Target, a DUF177 domain-containing protein from a Clostridiaceae bacterium: MLIDIHALSHGRAASIEIETEIPAHELAVSLQEIRVDSPVHFVGRLTNAGRGAIHLEGTLSAELTGLCARCLVPVTRPVVVAISEMFRSGMTTDGAESADGSYGYRGYTLDLLPPLRDNLVLALPQRLLCREDCLGLCPVCGADRNTTTCGCATAEQND

Starting design, an 80-residue minibinder: NEEERRRRQEEFWREFQELKEELYGIMIEEFGHDPDAQRLFNKFFKKYEKEVKKVKNEEDVDRLEDEMENFHYRLLDYLR

Co-folded model of the target and the binder:
């Protein structure tokens, strides 16, 4: 996702405001059977931080899809990620990292996908639940305990 | 006991550094010097370094230990 920063770099603008949707295939984020299959929404801004440094800040909103870790029904859950990242002139945008964790750009064009992808990956939960108090499946018969009471008694009453 | 709290925080900081070194070694062994692996490793531990400095009670320690215990397969799963 390439952004023209001429106005920002030449001091003609104090910021560049961004509101966009990013196709899921451009981010290609999947972790532990949790995936992002829907467009991701980003709202944010770029500001000049001086000496070729550009600050990106904003909010990334995505829908996570997968199976409930306890009862295995399909679920979709929102995630909201705060973004604050730095770009520095003279480095490549793909996979490059400086010692301070910043991203590179050349000329007057930034690619926003690397920082958005990284932040989304690091924000993914370890598991999805259909609800916080999901009872899961009966270990004997496989019945969904949230909707069914089966006669399969077990002695496991621990917290 | 402010002194006991300080001792617990120092112990947790050492455990955090030991975990970081262990996971760095695993990351290098699995992926070498892959720039994506290096970038994500560094960002992950920068995040938890800030959280470790804010630890005030056992609830914070338990939460951070859970998050760090799950870092291993989040990183490996993504990098594969």
């Amino acid at each position: 996702m390439l952004i023209d920063i001429h106005a920002l770099s030449h001091g003609r603008a104090a910021s560049i405001e961004i509101e966009t949707e990013i196709p899921a295939h451009e981010l290609a984020v999947s972790l532990q059977e949790i995936r992002v299959d829907s467009p991701v929404h980003f709202v944010g801004r770029l500001t000049n931080a001086g000496r070729g440094a550009i600050h990106l800040e904003g909010t990334l909103s995505a829908e996570l899809t997968g199976l409930c870790a306890r009862c295995l029904v399909p679920v979709t859950r929102p995630v909201v990620v705060a973004i604050s990242e730095m770009f520095r002139s003279g480095m490549t945008t793909d996979g490059a990292e400086s010692a301070d964790g910043s991203y590179g750009y050349r000329g007057y064009t930034l690619d926003l996908l690397p920082p958005l992808r990284d932040n989304l990956v690091l924000a993914l939960p370890q598991r999805l639940l259909c609800r916080e108090d999901c009872l899961g499946l009966c270990p004997v018969c496989g019945a969904d305990r949230n909707t069914t009471t089966c006669g399969c008694a077990t002695a496991e009453q621990n917290d | 006991n402010e002194e006991e709290r300080r001792r617990r925080q120092e112990e947790f900081w050492r455990e955090f550094q030991e975990l970081k070194e262990e996971l760095y070694g695993i990351m290098i062994e699995e992926f070498g010097h892959d720039p994506d692996a290096q970038r994500l490793f560094n960002k992950f531990f920068k995040k938890y370094e800030k959280e470790v400095k804010k630890v005030k009670n056992e609830e914070d320690v338990d939460r951070l230990e859970d998050e760090m215990e799950n870092f291993h397969y989040r990183l490996l799963d993504y990098l594969r």

The site centred on a target helix bearing Asp118, Val121 and Leu122. Binder helix 2 lay against it and reached the target's Glu85 and Tyr103, while helix 3 extended to the target's Leu31, Gln32 and Gln126. All structures and changes in binding described here were predicted, not measured. Each candidate was made from, and compared with, the best design so far, called the parent.

## Candidate 1

R39Y replaced an arginine that rested on target Tyr103 and formed a salt bridge with Asp118, and K47F replaced a lysine that grazed target Leu122. Once both edits were made, the predicted interaction was undermined. No reliable pose emerged; losing the charge pair may have contributed.

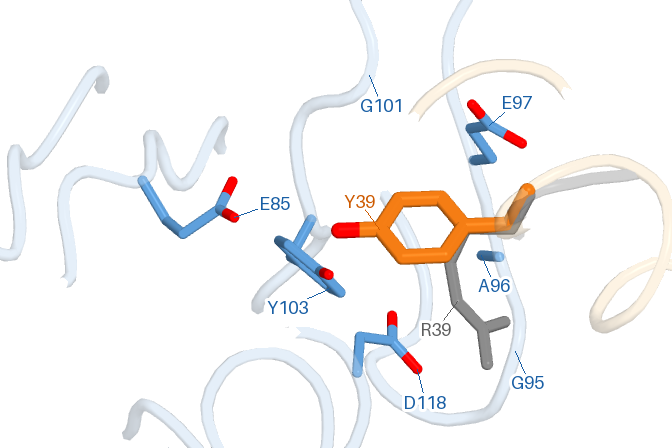
R39Y overlaid on the parent's pose, with the old side chain gray, the new one orange and target residues, including Tyr103 and Asp118, blue. In every panel, a dashed line is a polar contact in that particular model; some don't hold up in repeat predictions, and the text doesn't count them.

## Candidate 2

F12Y added a hydroxyl to a helix 1 residue with no consistent target contact. In this variant, modelled binding was weaker than in the parent. The pose was uncertain, and the contacts did not explain the loss.

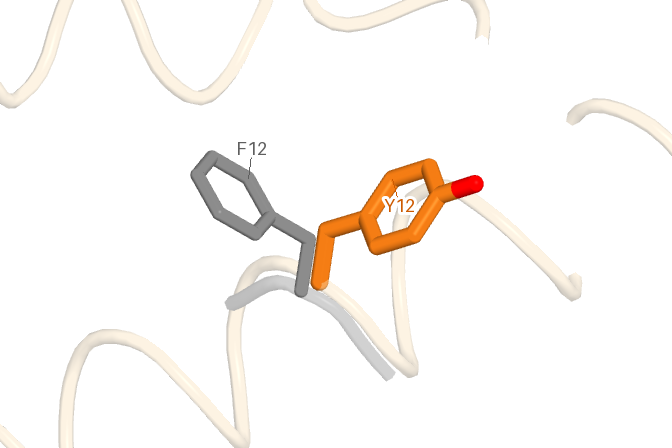
F12Y overlaid on the parent's pose, with no target residue near enough to draw.

## Candidate 3

Y78Q exchanged a helix 3 ring lying against target Val121 for an amide. The sequence containing it was predicted to bind about as tightly, and the parent was kept. Gln78 still met Val121, while binder Lys43 gained contact with target Asp118 and binder Arg74 hydrogen-bonded to the Val121 backbone, perhaps offsetting the missing ring.

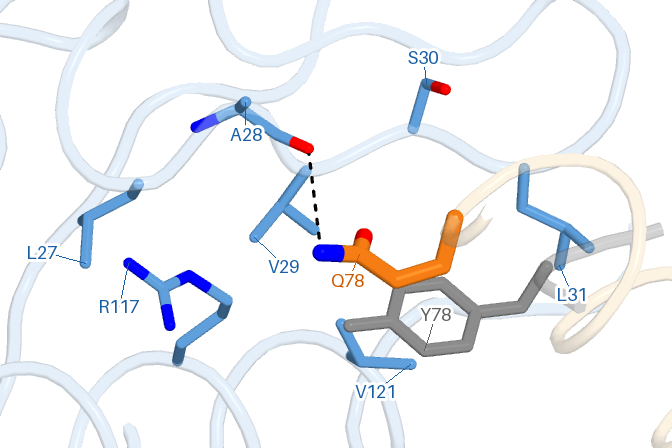
Y78Q near target Leu31, Arg117 and Val121.

## Candidate 4

L75I altered a helix 3 leucine that made no lasting target contact. Bearing this edit, the binder was predicted to bind more strongly, and it became the parent. Ile75 only brushed target Leu122, so the benefit may have been indirect. Among other shifts, binder Arg39 reached target Gly101, and binder Arg74 met target Gln32 and moved its hydrogen bond from the backbone of Leu124 to that of Pro125.

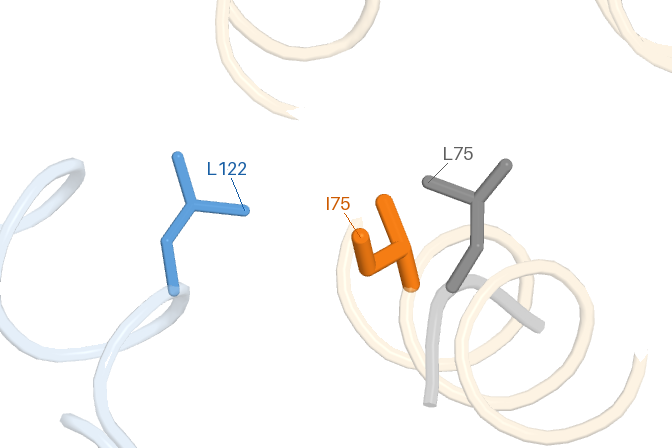
L75I beside target Leu122.

## Candidate 5

K43E reversed the charge of a lysine that paired with target Glu85, hydrogen-bonded to the Gly101 backbone and lay along Tyr103 and Leu122. F71Q removed a ring from target Leu31 and Leu122. With both edits made, the computed interaction was severely undermined, leaving no dependable pose. Repulsion from Glu85 and lost hydrophobic packing were both plausible causes.

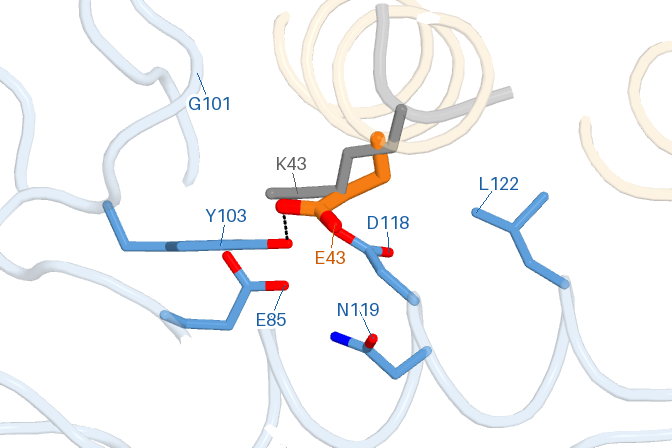
K43E among target Glu85, Gly101, Tyr103 and Leu122.

## Candidate 6

R39H changed the arginine resting on target Gly101 and Tyr103, and L40I changed a leucine against target Asp118 and Leu122. In this variant, predicted binding was weaker than in the parent. His39 kept Tyr103 and hydrogen-bonded to the target's Ser102 backbone, while Ile40 added target Val121. These contacts may not have made up for removing a positive charge near Asp118.

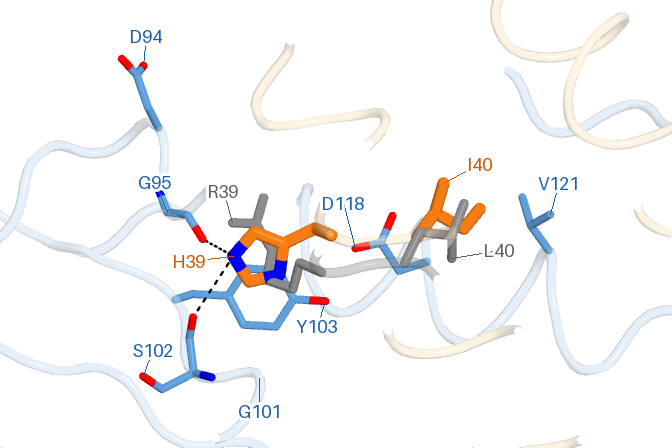
R39H and L40I near target Ser102, Tyr103, Asp118 and Val121.

## Candidate 7

R39E put an acid in place of the arginine on target Gly101 and Tyr103, again alongside L40I. The sequence containing them was predicted to bind far more loosely and could not be placed reliably. It differed from candidate 6 only at position 39, suggesting that glutamate was repelled by target Asp118.

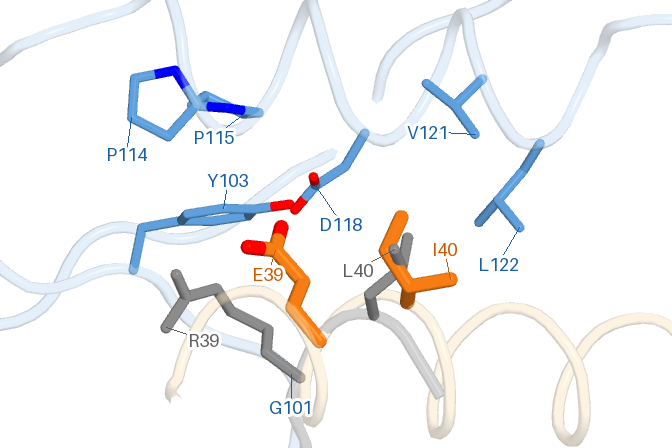
R39E and L40I overlaid on the parent's pose, near target Tyr103, Asp118 and Leu122.

## Candidate 8

F44I replaced a helix 2 ring that only skimmed target Leu122. Bearing this edit, the binder was expected to bind less strongly. Ile44 settled against Leu122 and binder Asn42 engaged target Ala99, but binder Tyr78 lost target Leu31. Isoleucine branches close to the backbone, which may have shifted the helices unfavorably.

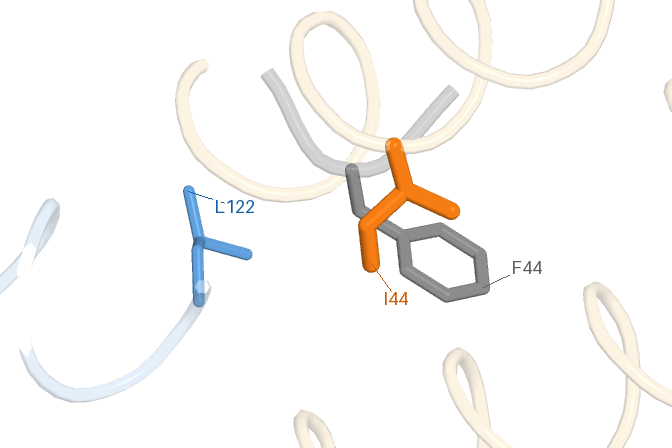
F44I beside target Leu122.

## Candidate 9

K43Y, made alone, replaced the lysine that linked target Glu85, Gly101, Tyr103 and Leu122. Once it was made, the modelled interaction was greatly weakened, with no trustworthy pose. A rigid, neutral ring probably could not reproduce lysine's slender stem and charged tip.

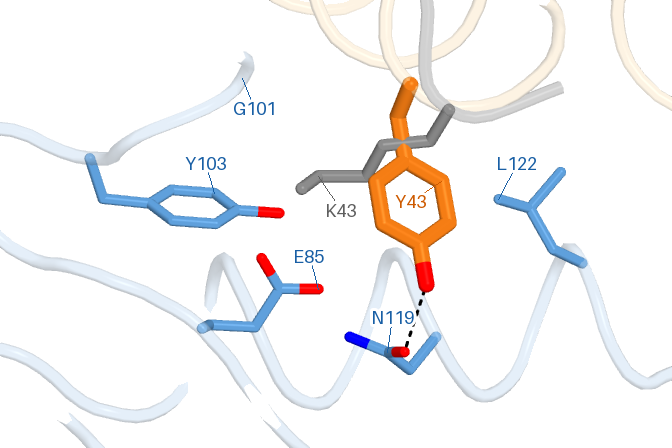
K43Y among target Glu85, Tyr103 and Leu122.

## Candidate 10

L40Y enlarged the leucine against target Asp118 and Leu122. E67W replaced a helix 3 glutamate that touched target Gln126 and hydrogen-bonded to it through its own backbone. In this variant, computed binding was much weaker than in the parent. The pose was unresolved, and either bulky ring might have crowded the interface.

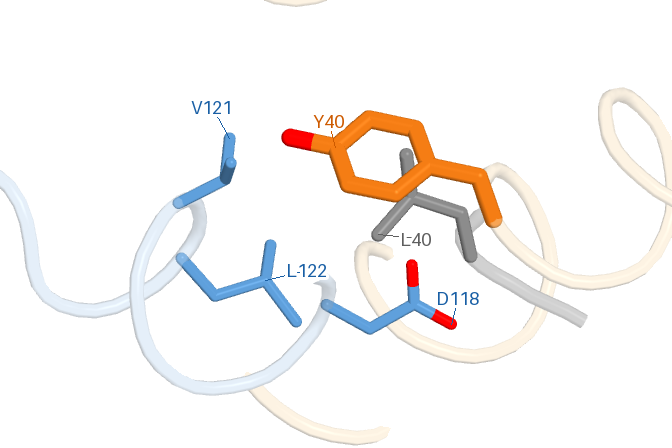
L40Y near target Asp118, Val121 and Leu122.

## Candidate 11

R39W swapped the arginine on target Gly101 and Tyr103 for tryptophan, together with L40I. The sequence containing both was predicted to bind far more loosely and lacked a convincing pose. Histidine had cost less alongside Ile40, so tryptophan's bulk probably fitted poorly.

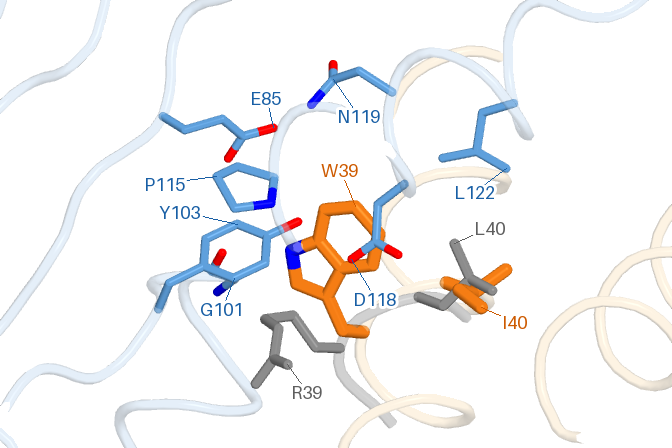
R39W and L40I overlaid on the parent's pose, near target Tyr103, Asp118 and Leu122.

## Candidate 12

Q38A trimmed a helix 2 glutamine without persistent target contact, and R39H again replaced the arginine on target Gly101 and Tyr103. Bearing both, the binder was predicted to bind much less strongly. No clear pose was found, and contacts could not explain why this pairing fared worse than candidate 6.

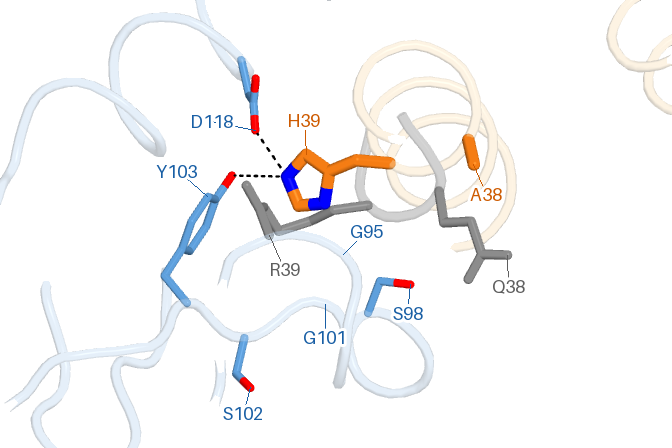
Q38A and R39H near target Gly101, Tyr103 and Asp118.

## Candidate 13

F44L replaced the phenylalanine at the edge of target Leu122. Once it was made, the predicted interaction was greatly strengthened, and this design became the parent. Leu44 nestled against Leu122. Binder Lys43 and Ile75 gained packing with target Gly101 and Val121 respectively, and binder Tyr78 traded contact with target Arg117 for a hydrogen bond to the Ala28 backbone. Isoleucine had also reached Leu122, so leucine's shape probably mattered by letting the surrounding interface seat better.

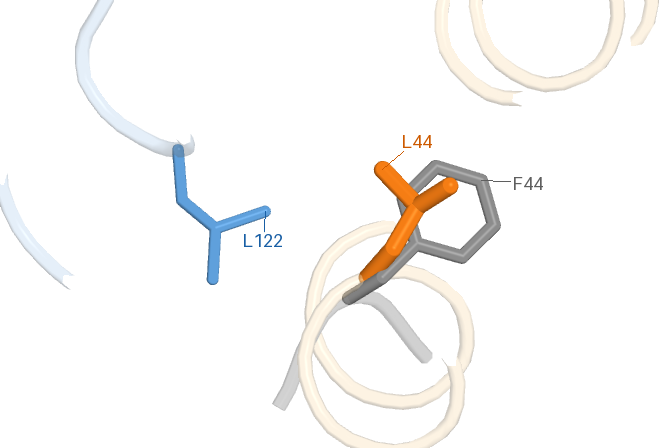
F44L beside target Leu122.

## Candidate 14

R39L removed the arginine that, in this parent, paired with target Asp118 and lay on Gly101 and Tyr103. F71M replaced the ring against target Leu31 and Leu122. In this variant, modelled binding was far weaker than in the parent. Leu39 kept the packing without the salt bridge, Met71 made only glancing contacts, and binder Lys43 lost its packing with Gly101. Either edit could have been responsible.

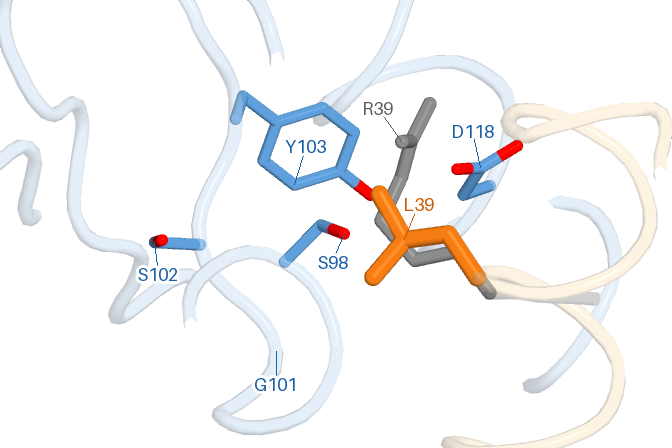
R39L near target Gly101, Tyr103 and Asp118.

## Candidate 15

H72F changed a helix 3 histidine with no regular target contact. R74A shortened an arginine that touched target Leu31, Gln32 and Gln126 and hydrogen-bonded to the Pro125 backbone. The sequence containing both was predicted to bind more tightly and became the parent. Ala74 kept Leu31 and Gln32, Phe72 gained no firm contact, and binder Tyr48 and Asn70 lost hydrogen bonds to Gln126. The contacts did not account for the gain.

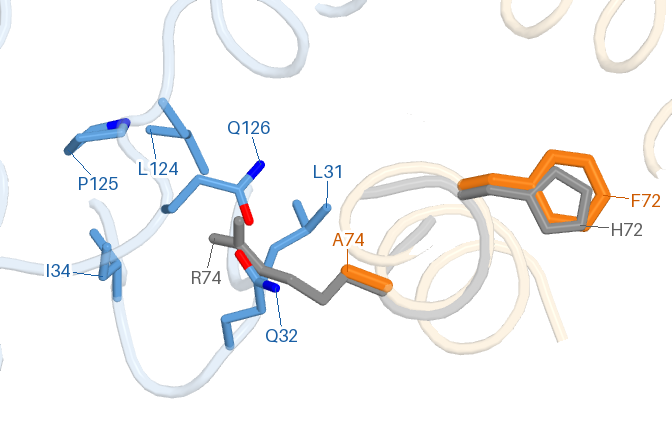
H72F and R74A, with target Leu31, Gln32, Pro125 and Gln126.

## Candidate 16

Y48F altered a helix 2 tyrosine that grazed target Gln126. Y78K replaced one that covered target Val29, Leu31 and Val121 and hydrogen-bonded to the Ala28 backbone. Bearing both, the binder was expected to bind less strongly. Phe48 had no stable contact, Lys78 met only target Ser30, and binder Lys47 lost its hydrogen bond to the target's Leu122 backbone. Uncovering the hydrophobic patch may have contributed.

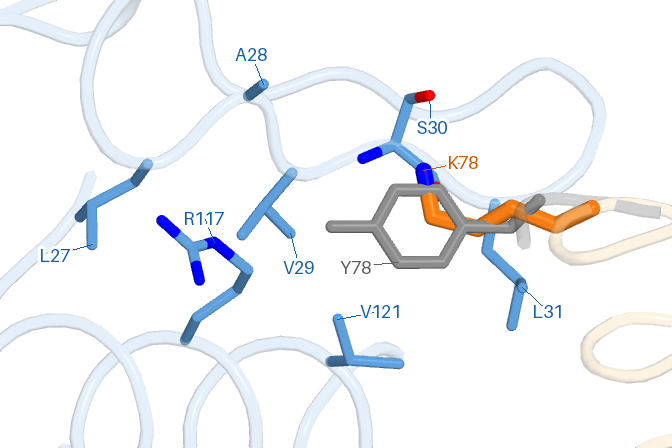
Y78K near target Val29, Ser30, Leu31 and Val121.

## Candidate 17

E15R reversed a charge on helix 1, outside the interface, and A74R restored arginine where alanine touched target Leu31 and Gln32. Once both were made, the predicted interaction was roughly preserved, and the parent stayed. Arg74 hydrogen-bonded to target Gln126 and the Pro125 backbone, and binder Asn70 regained Gln126, but binder Lys47 lost its bond to target Leu122. The added polar contacts apparently brought little net benefit.

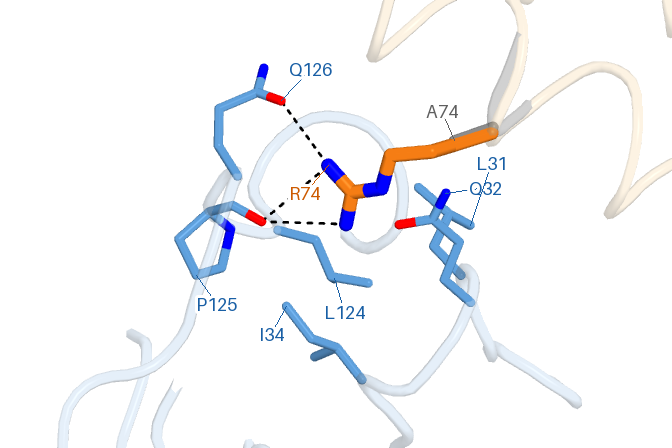
A74R near target Leu31, Gln32, Pro125 and Gln126.

## Final design

The best design was candidate 15, which carried F44L, H72F, R74A and L75I and was predicted to bind far more strongly than the start, with a confidently modelled interface.

Final sequence: NEEERRRRQEEFWREFQELKEELYGIMIEEFGHDPDAQRLFNKLFKKYEKEVKKVKNEEDVDRLEDEMENFFYAILDYLR

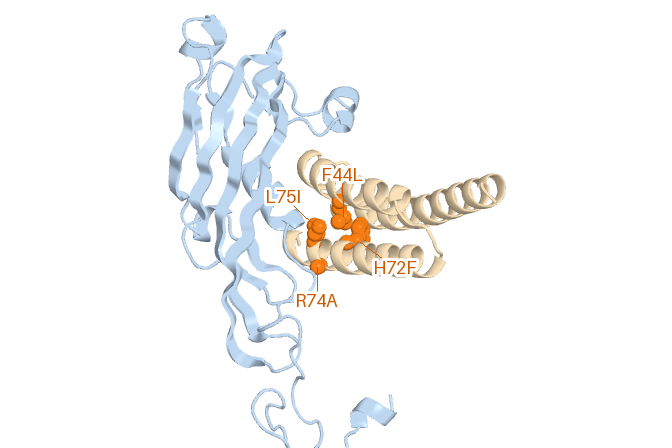
The final complex, with the target pale blue, the binder pale orange and side chains changed from the start as orange spheres.

On binder helix 2, the predictions favored long, positive side chains facing the target's acids: Arg39 for Asp118 and Lys43 for Glu85. Beside them, binder Leu40, Leu44 and Phe71 surrounded target Leu122 with hydrophobic surface. On helix 3, Ile75 and Tyr78 covered target Leu31 and Val121. Position 78 tolerated glutamine in the starting design, and position 74 accommodated alanine or arginine.

The predictions argued against replacing Lys43 or putting isoleucine or phenylalanine at position 44. They also disfavored designs that lost the positive charge at 39, altered Leu40 or Phe71, or put lysine at 78, although those edits were only tried in pairs. Overall, matched charges and well-fitted hydrophobic side chains appeared to count for more than extra hydrogen bonds.